Design review: an antibody Fv against a Bacteroidota DUF2642 protein

The site on this DUF2642 domain-containing protein from Bacteroidota poses a mixed chemical problem. Hydrophobic side chains lie among charged groups, exposed loop backbone and a partly polar helix, and a binder has to cover them while making up for the water that polar groups lose.

Target sequence: MDSRITLQVDTSFLEILESCLQQEAKVHLLIDENGLVRMEGLIDGIYKDASGTYIELKEGRRVVISTIVAVNGIFRPEYGEC

Starting Fv: VH: QVQLKESGPGLVAPSQSLSITCTVSGFSLNLYIVNWVRQPPGKGLEWLGMIYLNGNTYYNSALKSRLSISKDNSKSQVFLKMNSLHTDDTARYYCARYDNWGLAYWGQGTTLTVSS VL: DIQMTQSPASLSASVGETVTITCRASGNIRGFLAWYQQKQGKSPQLLVYYADLLEDGVPSRFSGSGSGTQYSLKINSLQPEDFGSYYCQHAFSTPLTFGGGTKLEIK

This is the structural model for those sequences.
């Protein structure tokens, strides 16, 4: 049985993204934006407002965490095996 | 700067067990997946398994009954254990960090020779 | 498990030539395919990830392509430092199997 590389029970995208911010490490994203969009960059900050938690990349792009399908090769659970 | 370094016994007799340690620096094992890969002399790369952020493990199907991967996050160490060694297990053993649907950072590897 | 069939197993070419190495997956891996270069006595180095994205510092004469089950690594204008072994690996699902490798020898 194939096992996709997905988030495990006690791990979150936020924890991974916070590490990338802290370490100034490039983040690799898949985002659901009318289909899958590949994106990468350095995180400028992570913020929360009334609409949810989002990141800003240093290039100015804002990404709402709920639209992210994968971070650094690790998929959201609902994108696992089918 | 991300670094991984493997250390192991070098020479082991058949039927004994292997224990190799991967010591990492420049990143947290709480947040990154680490893989183990081996390469017999003159041959190709063979994926052995990986350990998730939370400690869950996945293994090469053919070797699963003999492999155990674990880690100690506070010591920045990942451990590979393999039981019931035979001469076919002679190889260079690497640990590597998974970043981007690929293994972006590799240790230098450590050689294991299984010989009577 | 998804198996990777890599070809050719060995290849000789001259400096300045263009070469192509291929990998076929036994199931659809949806572009989750990496390429590695390994020089004699050294650790593998990531060249390409996600089928066609170059790792930082990799010369632009390297390019990856493919989709579904068929993937290729192309090296344009081959240089003396390009000799060594090349491996593909899928990252679609565990186990993350490697191809059998291609030994590239410079004439």
């Amino acid at each position: 049985m194939d096992s996709r590389i997905t988030l495990q029970v006690d791990t979150s995208f936020l924890e991974i993204l916070e590490s990338c911010l802290q370490q100034e490490a490039k983040v690799h994203l898949l985002i659901d934006e009318n289909g899958l969009v590949r994106m990468e960059g350095l995180i400028d900050g992570i913020y929360k407002d009334a609409s949810g938690t989002y990141i800003e990349l240093k290039e100015g792009r804002r990404v709402v965490i709920s639209t992210i399908v994968a971070v650094n090769g690790i998929f959201r659970p609902e994108y696992g095996e089918c | 700067q991300v670094q991984l370094k493997e250390s192991g016994p070098g020479l082991v007799a058949p039927s004994q067990s292997l224990s190799i340690t991967c010591t990492v620096s420049g990143f947290s094992l709480n947040l990154y997946i680490v893989n183990w890969v081996r390469q017999p002399p003159g041959k190709g790369l063979e994926w052995l398994g990986m350990i998730y952020l939370n400690g869950n493990t996945y293994y090469n199907s053919a070797l699963k009954s003999r492999l155990s991967i674990s880690k100690d996050n506070s010591k920045s160490q990942v451990f590979l254990k393999m039981n019931s060694l035979h001469t076919d297990d002679t190889a260079r053993y690497y640990c590597a960090r998974y970043d981007n649907w690929g293994l972006a950072y590799w240790g230098q590897g450590t050689t294991l020779t299984v010989s009577s | 498990d998804i198996q990777m069939t890599q070809s050719p197993a060995s290849l000789s070419a001259s400096v300045g030539e263009t070469v192509t190495i291929t990998c076929r997956a036994s199931g659809n891996i949806r572009g989750f395919l990496a390429w590695y270069q390994q020089k004699q006595g050294k650790s593998p180095q990531l060249l390409v990830y996600y089928a066609d994205l170059l790792e930082d510092g990799v010369p632009s004469r390297f390019s990856g392509s493919g989709s579904g089950t068929q993937y290729s690594l192309k090296i344009n204008s081959l240089q003396p430092e390009d000799f060594g072994s090349y491996y593909c690996q899928h990252a679609f699902s565990t186990p993350l199997t490697f191809g059998g490798g291609t030994k590239l020898e410079i004439k």

All structures and outcomes here are computed, each effect coming from a comparison of predicted interfaces rather than a measurement. Binder residues are labelled VH or VL, and unlabelled residues belong to the target. Numbering runs sequentially along each chain. Each step edits the incumbent, the best design so far.

Step 1. In the modelled complex, the VH Tyr98 to Phe variant binds far less favorably than the incumbent. Both rings in this CDR-H3 position lie against target Ile5 and Gly73, but only tyrosine hydrogen-bonds to the Gly73 backbone. Covering that backbone without supplying a polar partner probably costs binding, although contacts also rearrange elsewhere, with VL Tyr49 leaving His28 and VL Tyr50 leaving Leu30.

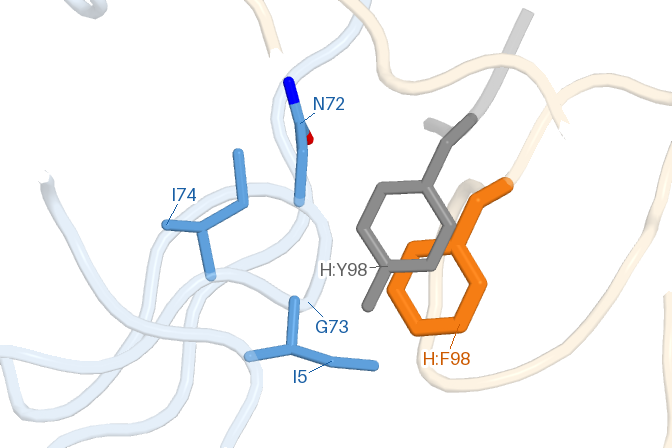
VH Tyr98 to Phe, with the old side chain gray, the new one orange, and target Ile5, Asn72, Gly73 and Ile74 blue. Only one of the repeated predictions is pictured each time, with dashes for its possible hydrogen bonds; the text goes by what most predictions agree on, which may be fewer bonds.

Step 2. With VH Trp101 to Phe, the binder is predicted to hold the target about as tightly, and the incumbent stays. The smaller CDR-H3 ring still covers Leu30, Ala70, Gly73 and Phe75, but lacks the indole's hydrogen bond to the Gly73 backbone. Hydrophobic coverage seems to matter more than that bond, though a new hydrogen bond from VH Asn100 to His28 may compensate.

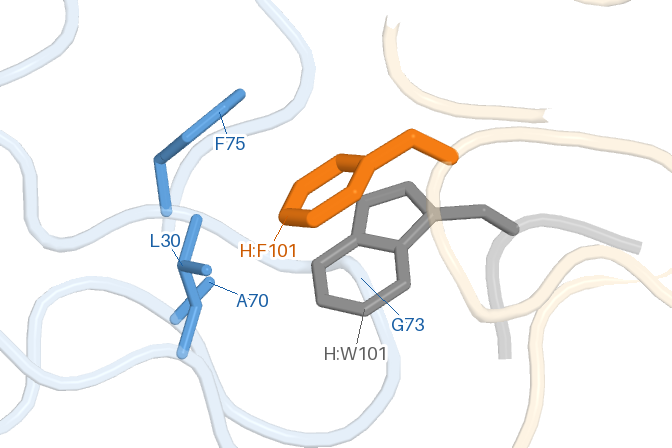
VH Trp101 to Phe, with target Leu30, Ala70, Gly73 and Phe75.

Step 3. When VL Arg30 to Asp and VL Thr94 to Ser are introduced together, predicted binding weakens. In CDR-L1, aspartate replaces a like-charge approach to target Arg4 with a salt bridge. In CDR-L3, serine keeps the backbone-to-backbone hydrogen bond with Ser3 but loses the side-chain one, and VL Phe92 loses its backbone bond to Arg4. These losses may outweigh the salt bridge, but neither edit is tested alone.

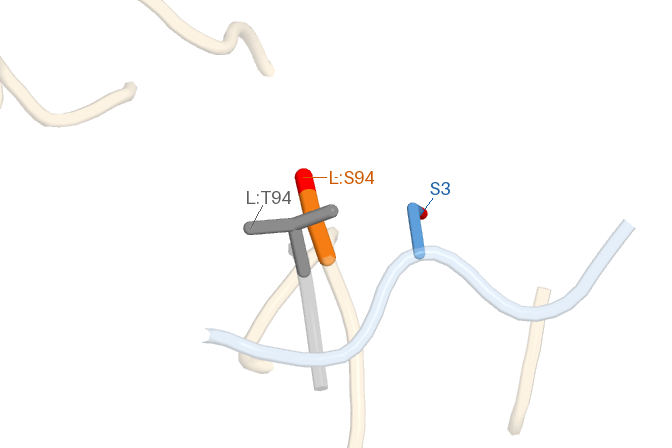
VL Thr94 to Ser, with target Ser3.

Step 4. If VH Tyr58 to Lys is built in, the target is expected to find an essentially unchanged partner, and the edit is not kept. This CDR-H2 position exchanges ring contact with Ser3 for a hydrogen bond to the Asp2 backbone, while VH Tyr52 loses its bond to the Thr6 backbone. The gain and losses plausibly cancel.

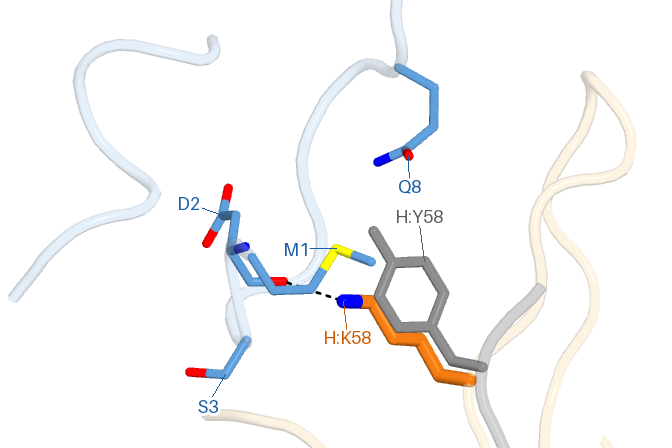
VH Tyr58 to Lys, with target Met1, Asp2, Ser3 and Gln8.

Step 5. The edit is VH Asp99 to Ser; in predicted binding it roughly matches the incumbent, which stays. Either side chain only grazes His28, Asn72 and Gly73. Despite its place in CDR-H3, this aspartate appears to contribute little directly to the interface.

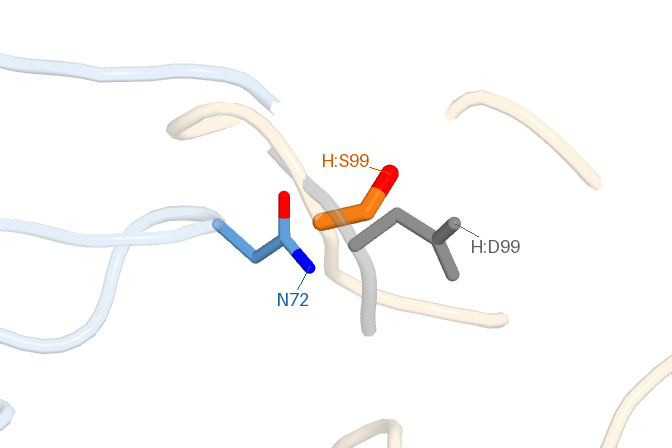
VH Asp99 to Ser, with target Asn72.

Step 6. In the computed complex, the VL Phe92 to Leu variant binds less favorably than the incumbent. The CDR-L3 phenylalanine rests against target Arg4 and hydrogen-bonds to it through the binder's backbone, whereas leucine merely brushes Ser3 and Arg4. A flat aromatic face suits arginine, and a branched aliphatic group is probably a poor substitute.

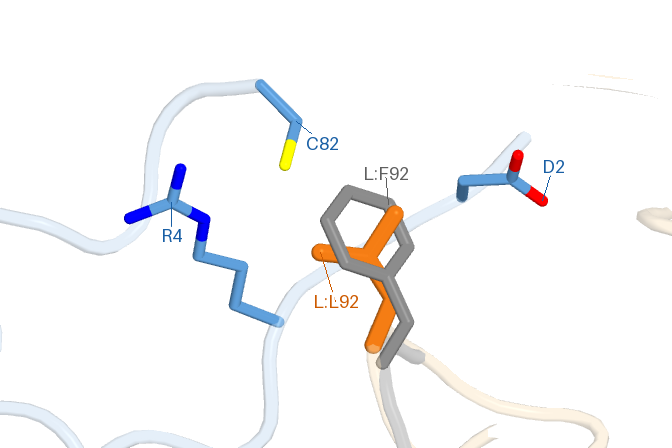
VL Phe92 to Leu, with target Asp2, Arg4 and Cys82.

Step 7. With VL Tyr50 to Leu and VL Leu96 to Trp, the binder is predicted to bind less tightly. The CDR-L2 tyrosine lies against Leu30 and Arg38, its backbone bonding to the latter; leucine only skims Leu30 and Phe75. In CDR-L3, tryptophan meets Ile5, as the smaller leucine does. The whole pose also shifts, so lost packing, added bulk or both could be responsible.

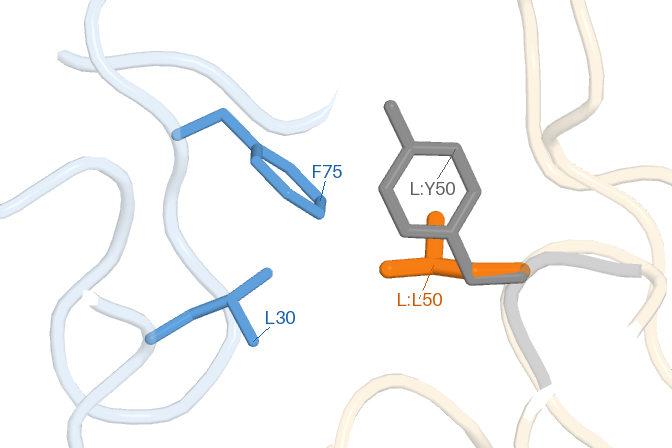
VL Tyr50 to Leu, with target Leu30 and Phe75 and the old binder overlaid on the new pose.

Step 8. When VL Phe92 to Gly is introduced, modelled binding weakens. Glycine has only marginal contact with Arg4 and Ile5, and the backbone bond to Arg4 disappears. Further off, VL Tyr50, VL Leu53 and VL Leu96 lose their packing with Leu30, Arg38 and Ile5, respectively. Together with step 6, this suggests that the ring helps hold the arginine and the binder's backbone in register.

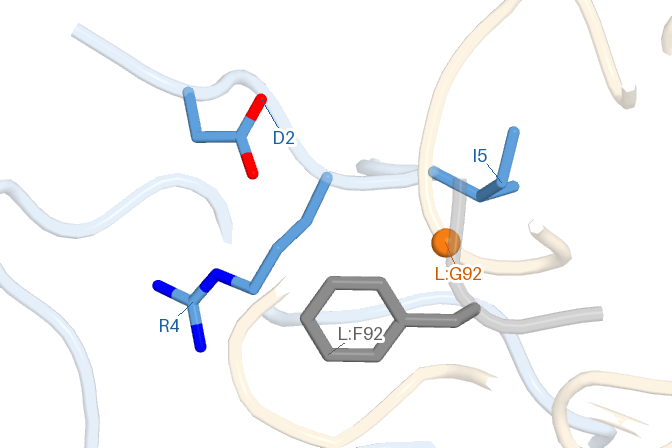
VL Phe92 to Gly, with target Asp2, Arg4 and Ile5.

Step 9. If VL Asp56 to Tyr is built in, the target is expected to find a looser partner. The CDR-L2 aspartate forms a salt bridge with Lys26 in a target loop, while tyrosine finds no lasting contact. Loss of the charge pair is the likely cause.

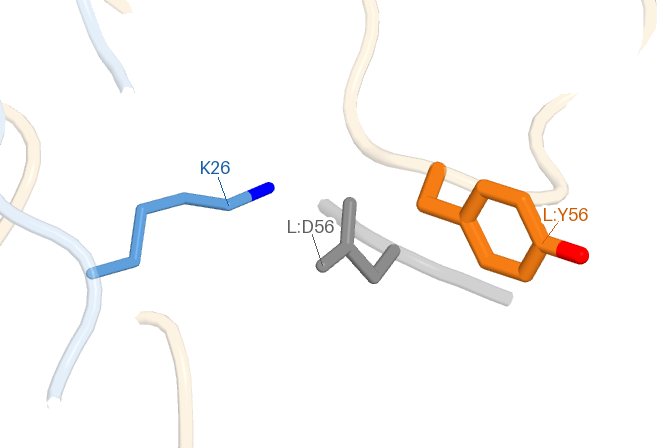
VL Asp56 to Tyr, with target Lys26.

Step 10. The edit is VH Tyr32 to Phe; in predicted binding it underperforms the incumbent. The CDR-H1 tyrosine sits just within reach of Cys20, Ala25 and Asn72, and phenylalanine settles against Asn72. That apparent gain in contact does not explain the result.

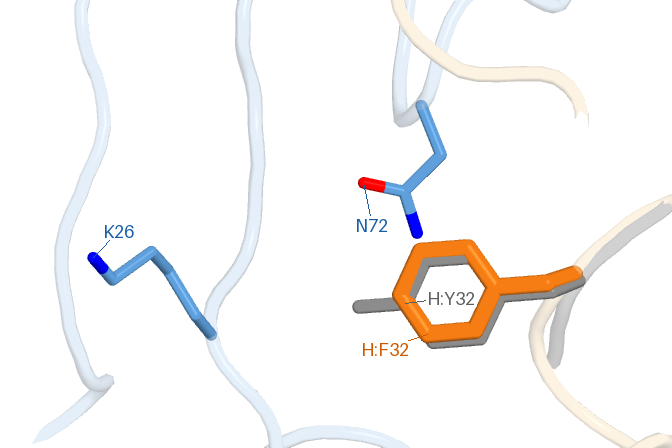
VH Tyr32 to Phe, with target Lys26 and Asn72 and the old binder overlaid on the new pose.

Step 11. In the modelled complex, the variant with VH Leu31 to Thr and VL Thr94 to Val binds more favorably and becomes the incumbent. The new CDR-H1 threonine keeps contact with Ser19 on the target helix and adds a hydrogen bond to it, plausibly a better match for a small polar residue. Valine, like serine in step 3, retains only the backbone-to-backbone bond with Ser3, so the side-chain bond there seems dispensable. The gain cannot be assigned to either edit alone.

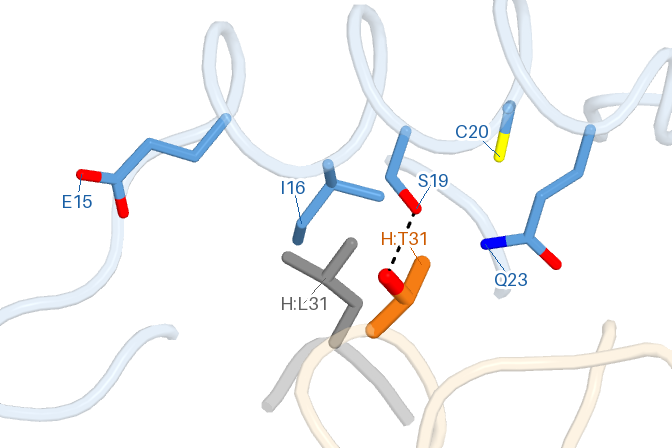
VH Leu31 to Thr, with target Glu15, Ile16, Ser19, Cys20 and Gln23.

Step 12. With VL Asp56 to Ile, the binder is predicted to bind far less tightly. Aspartate pairs with Lys26 despite lying near the like-charged Glu40, and isoleucine cannot form that salt bridge. The variant cannot be placed reliably on the target, so its contacts are unknown, but the direction agrees with step 9.

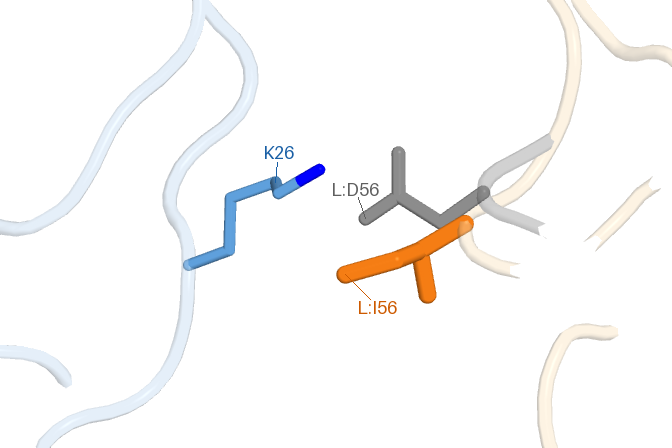
VL Asp56 to Ile, with target Lys26.

Step 13. When VH Ser28 to Trp is introduced, predicted binding improves, and the edit is carried forward. Serine in this CDR-H1 position scarcely reaches Gln23. Tryptophan lies across Gln22 and Gln23 on the helix, and both its backbone and VH Thr31 gain hydrogen bonds to Gln23. The broad indole probably helps by extending the interface over the glutamine side chains.

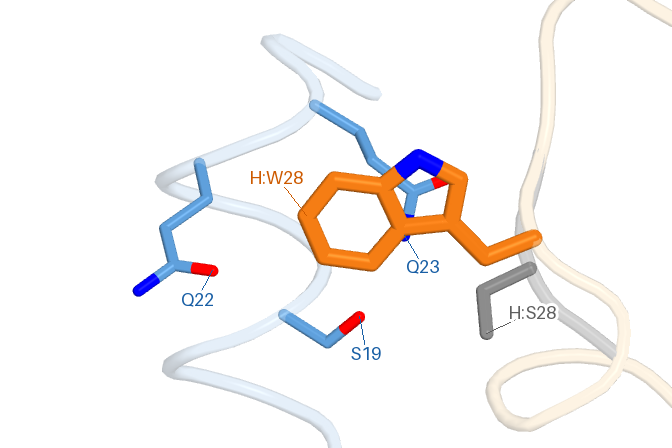
VH Ser28 to Trp, with target Ser19, Gln22 and Gln23.

Step 14. If VL Phe32 to Met is built in, the target is expected to find a tighter partner, and this variant becomes the incumbent. Both CDR-L1 side chains contact target Phe75, and VH Trp101 now loses its bond to the Gly73 backbone. Flexible methionine may fit the target ring more comfortably, but the contacts alone do not account for the gain.

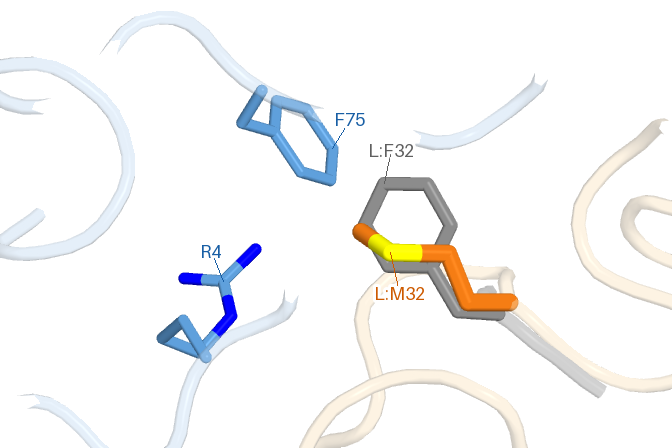
VL Phe32 to Met, with target Arg4 and Phe75.

Step 15. The edit is VH Trp101 to Asn; in predicted binding it falls far below the incumbent. Tryptophan spans Leu30, Ala70, Gly73 and Phe75, whereas asparagine only grazes Gly73. VL Tyr50 also loses its packing with Leu30, and VL Ser93 with Arg4. Since phenylalanine is tolerated in step 2, the patch appears to need a large hydrophobic surface that a short amide cannot supply.

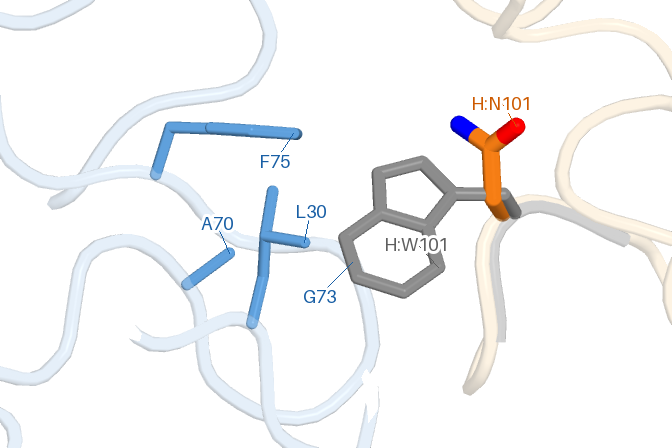
VH Trp101 to Asn, with target Leu30, Ala70, Gly73 and Phe75.

Step 16. In the computed complex, the VH Tyr52 to Trp variant binds less favorably than the incumbent. The larger CDR-H2 ring keeps contact with Ile5 and Gln8 and adds packing with Thr6 and Ile74, but loses tyrosine's hydrogen bond to the Thr6 backbone. VH Asn54 also trades its bond to the Val9 backbone for one to Asp10. The extra surface apparently fails to repay the disturbed polar contacts.

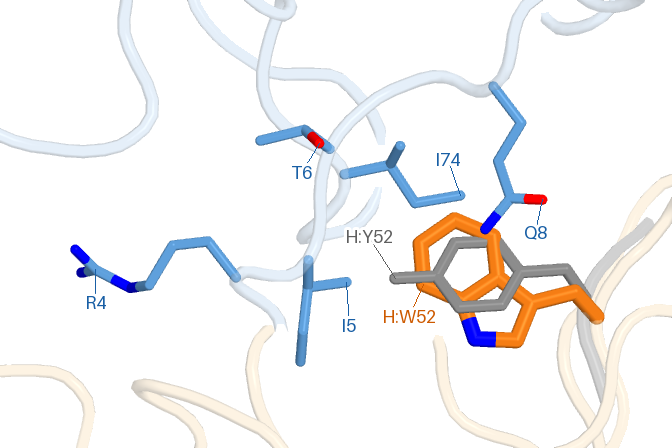
VH Tyr52 to Trp, with target Arg4, Ile5, Thr6, Gln8 and Ile74.

The best design is the incumbent from step 14, carrying VH Ser28 to Trp, VH Leu31 to Thr, VL Phe32 to Met and VL Thr94 to Val. It is predicted to bind far better than the start, with a confidently modelled interface.

Final Fv: VH: QVQLKESGPGLVAPSQSLSITCTVSGFWLNTYIVNWVRQPPGKGLEWLGMIYLNGNTYYNSALKSRLSISKDNSKSQVFLKMNSLHTDDTARYYCARYDNWGLAYWGQGTTLTVSS VL: DIQMTQSPASLSASVGETVTITCRASGNIRGMLAWYQQKQGKSPQLLVYYADLLEDGVPSRFSGSGSGTQYSLKINSLQPEDFGSYYCQHAFSVPLTFGGGTKLEIK

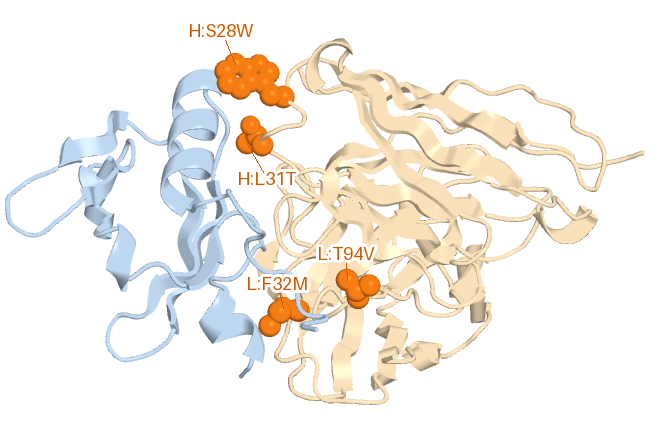
The final complex, with the target pale blue, the binder pale orange and side chains that differ from the start as orange spheres.

The predictions favor a large aromatic at VH 101 over the target's Leu30, Ala70 and Phe75 patch, and tyrosines at VH 98 and VH 52 to meet the loop backbone at Gly73 and Thr6. They also favor phenylalanine at VL 92 against Arg4 and aspartate at VL 56 opposite Lys26. Predicted gains come from tryptophan at VH 28 along the helix, methionine at VL 32 beside Phe75, and threonine at VH 31 combined with valine at VL 94. VH 58 and VH 99 each tolerate the one replacement tried.

The predictions argue against removing the hydroxyl at VH 98 or VH 32, placing a small polar residue at VH 101, taking the ring from VL 92, putting bulky neutral residues at VL 56, or enlarging VH 52 to tryptophan. A new salt bridge or extra packing is best weighed against the backbone hydrogen bonds lost along with it.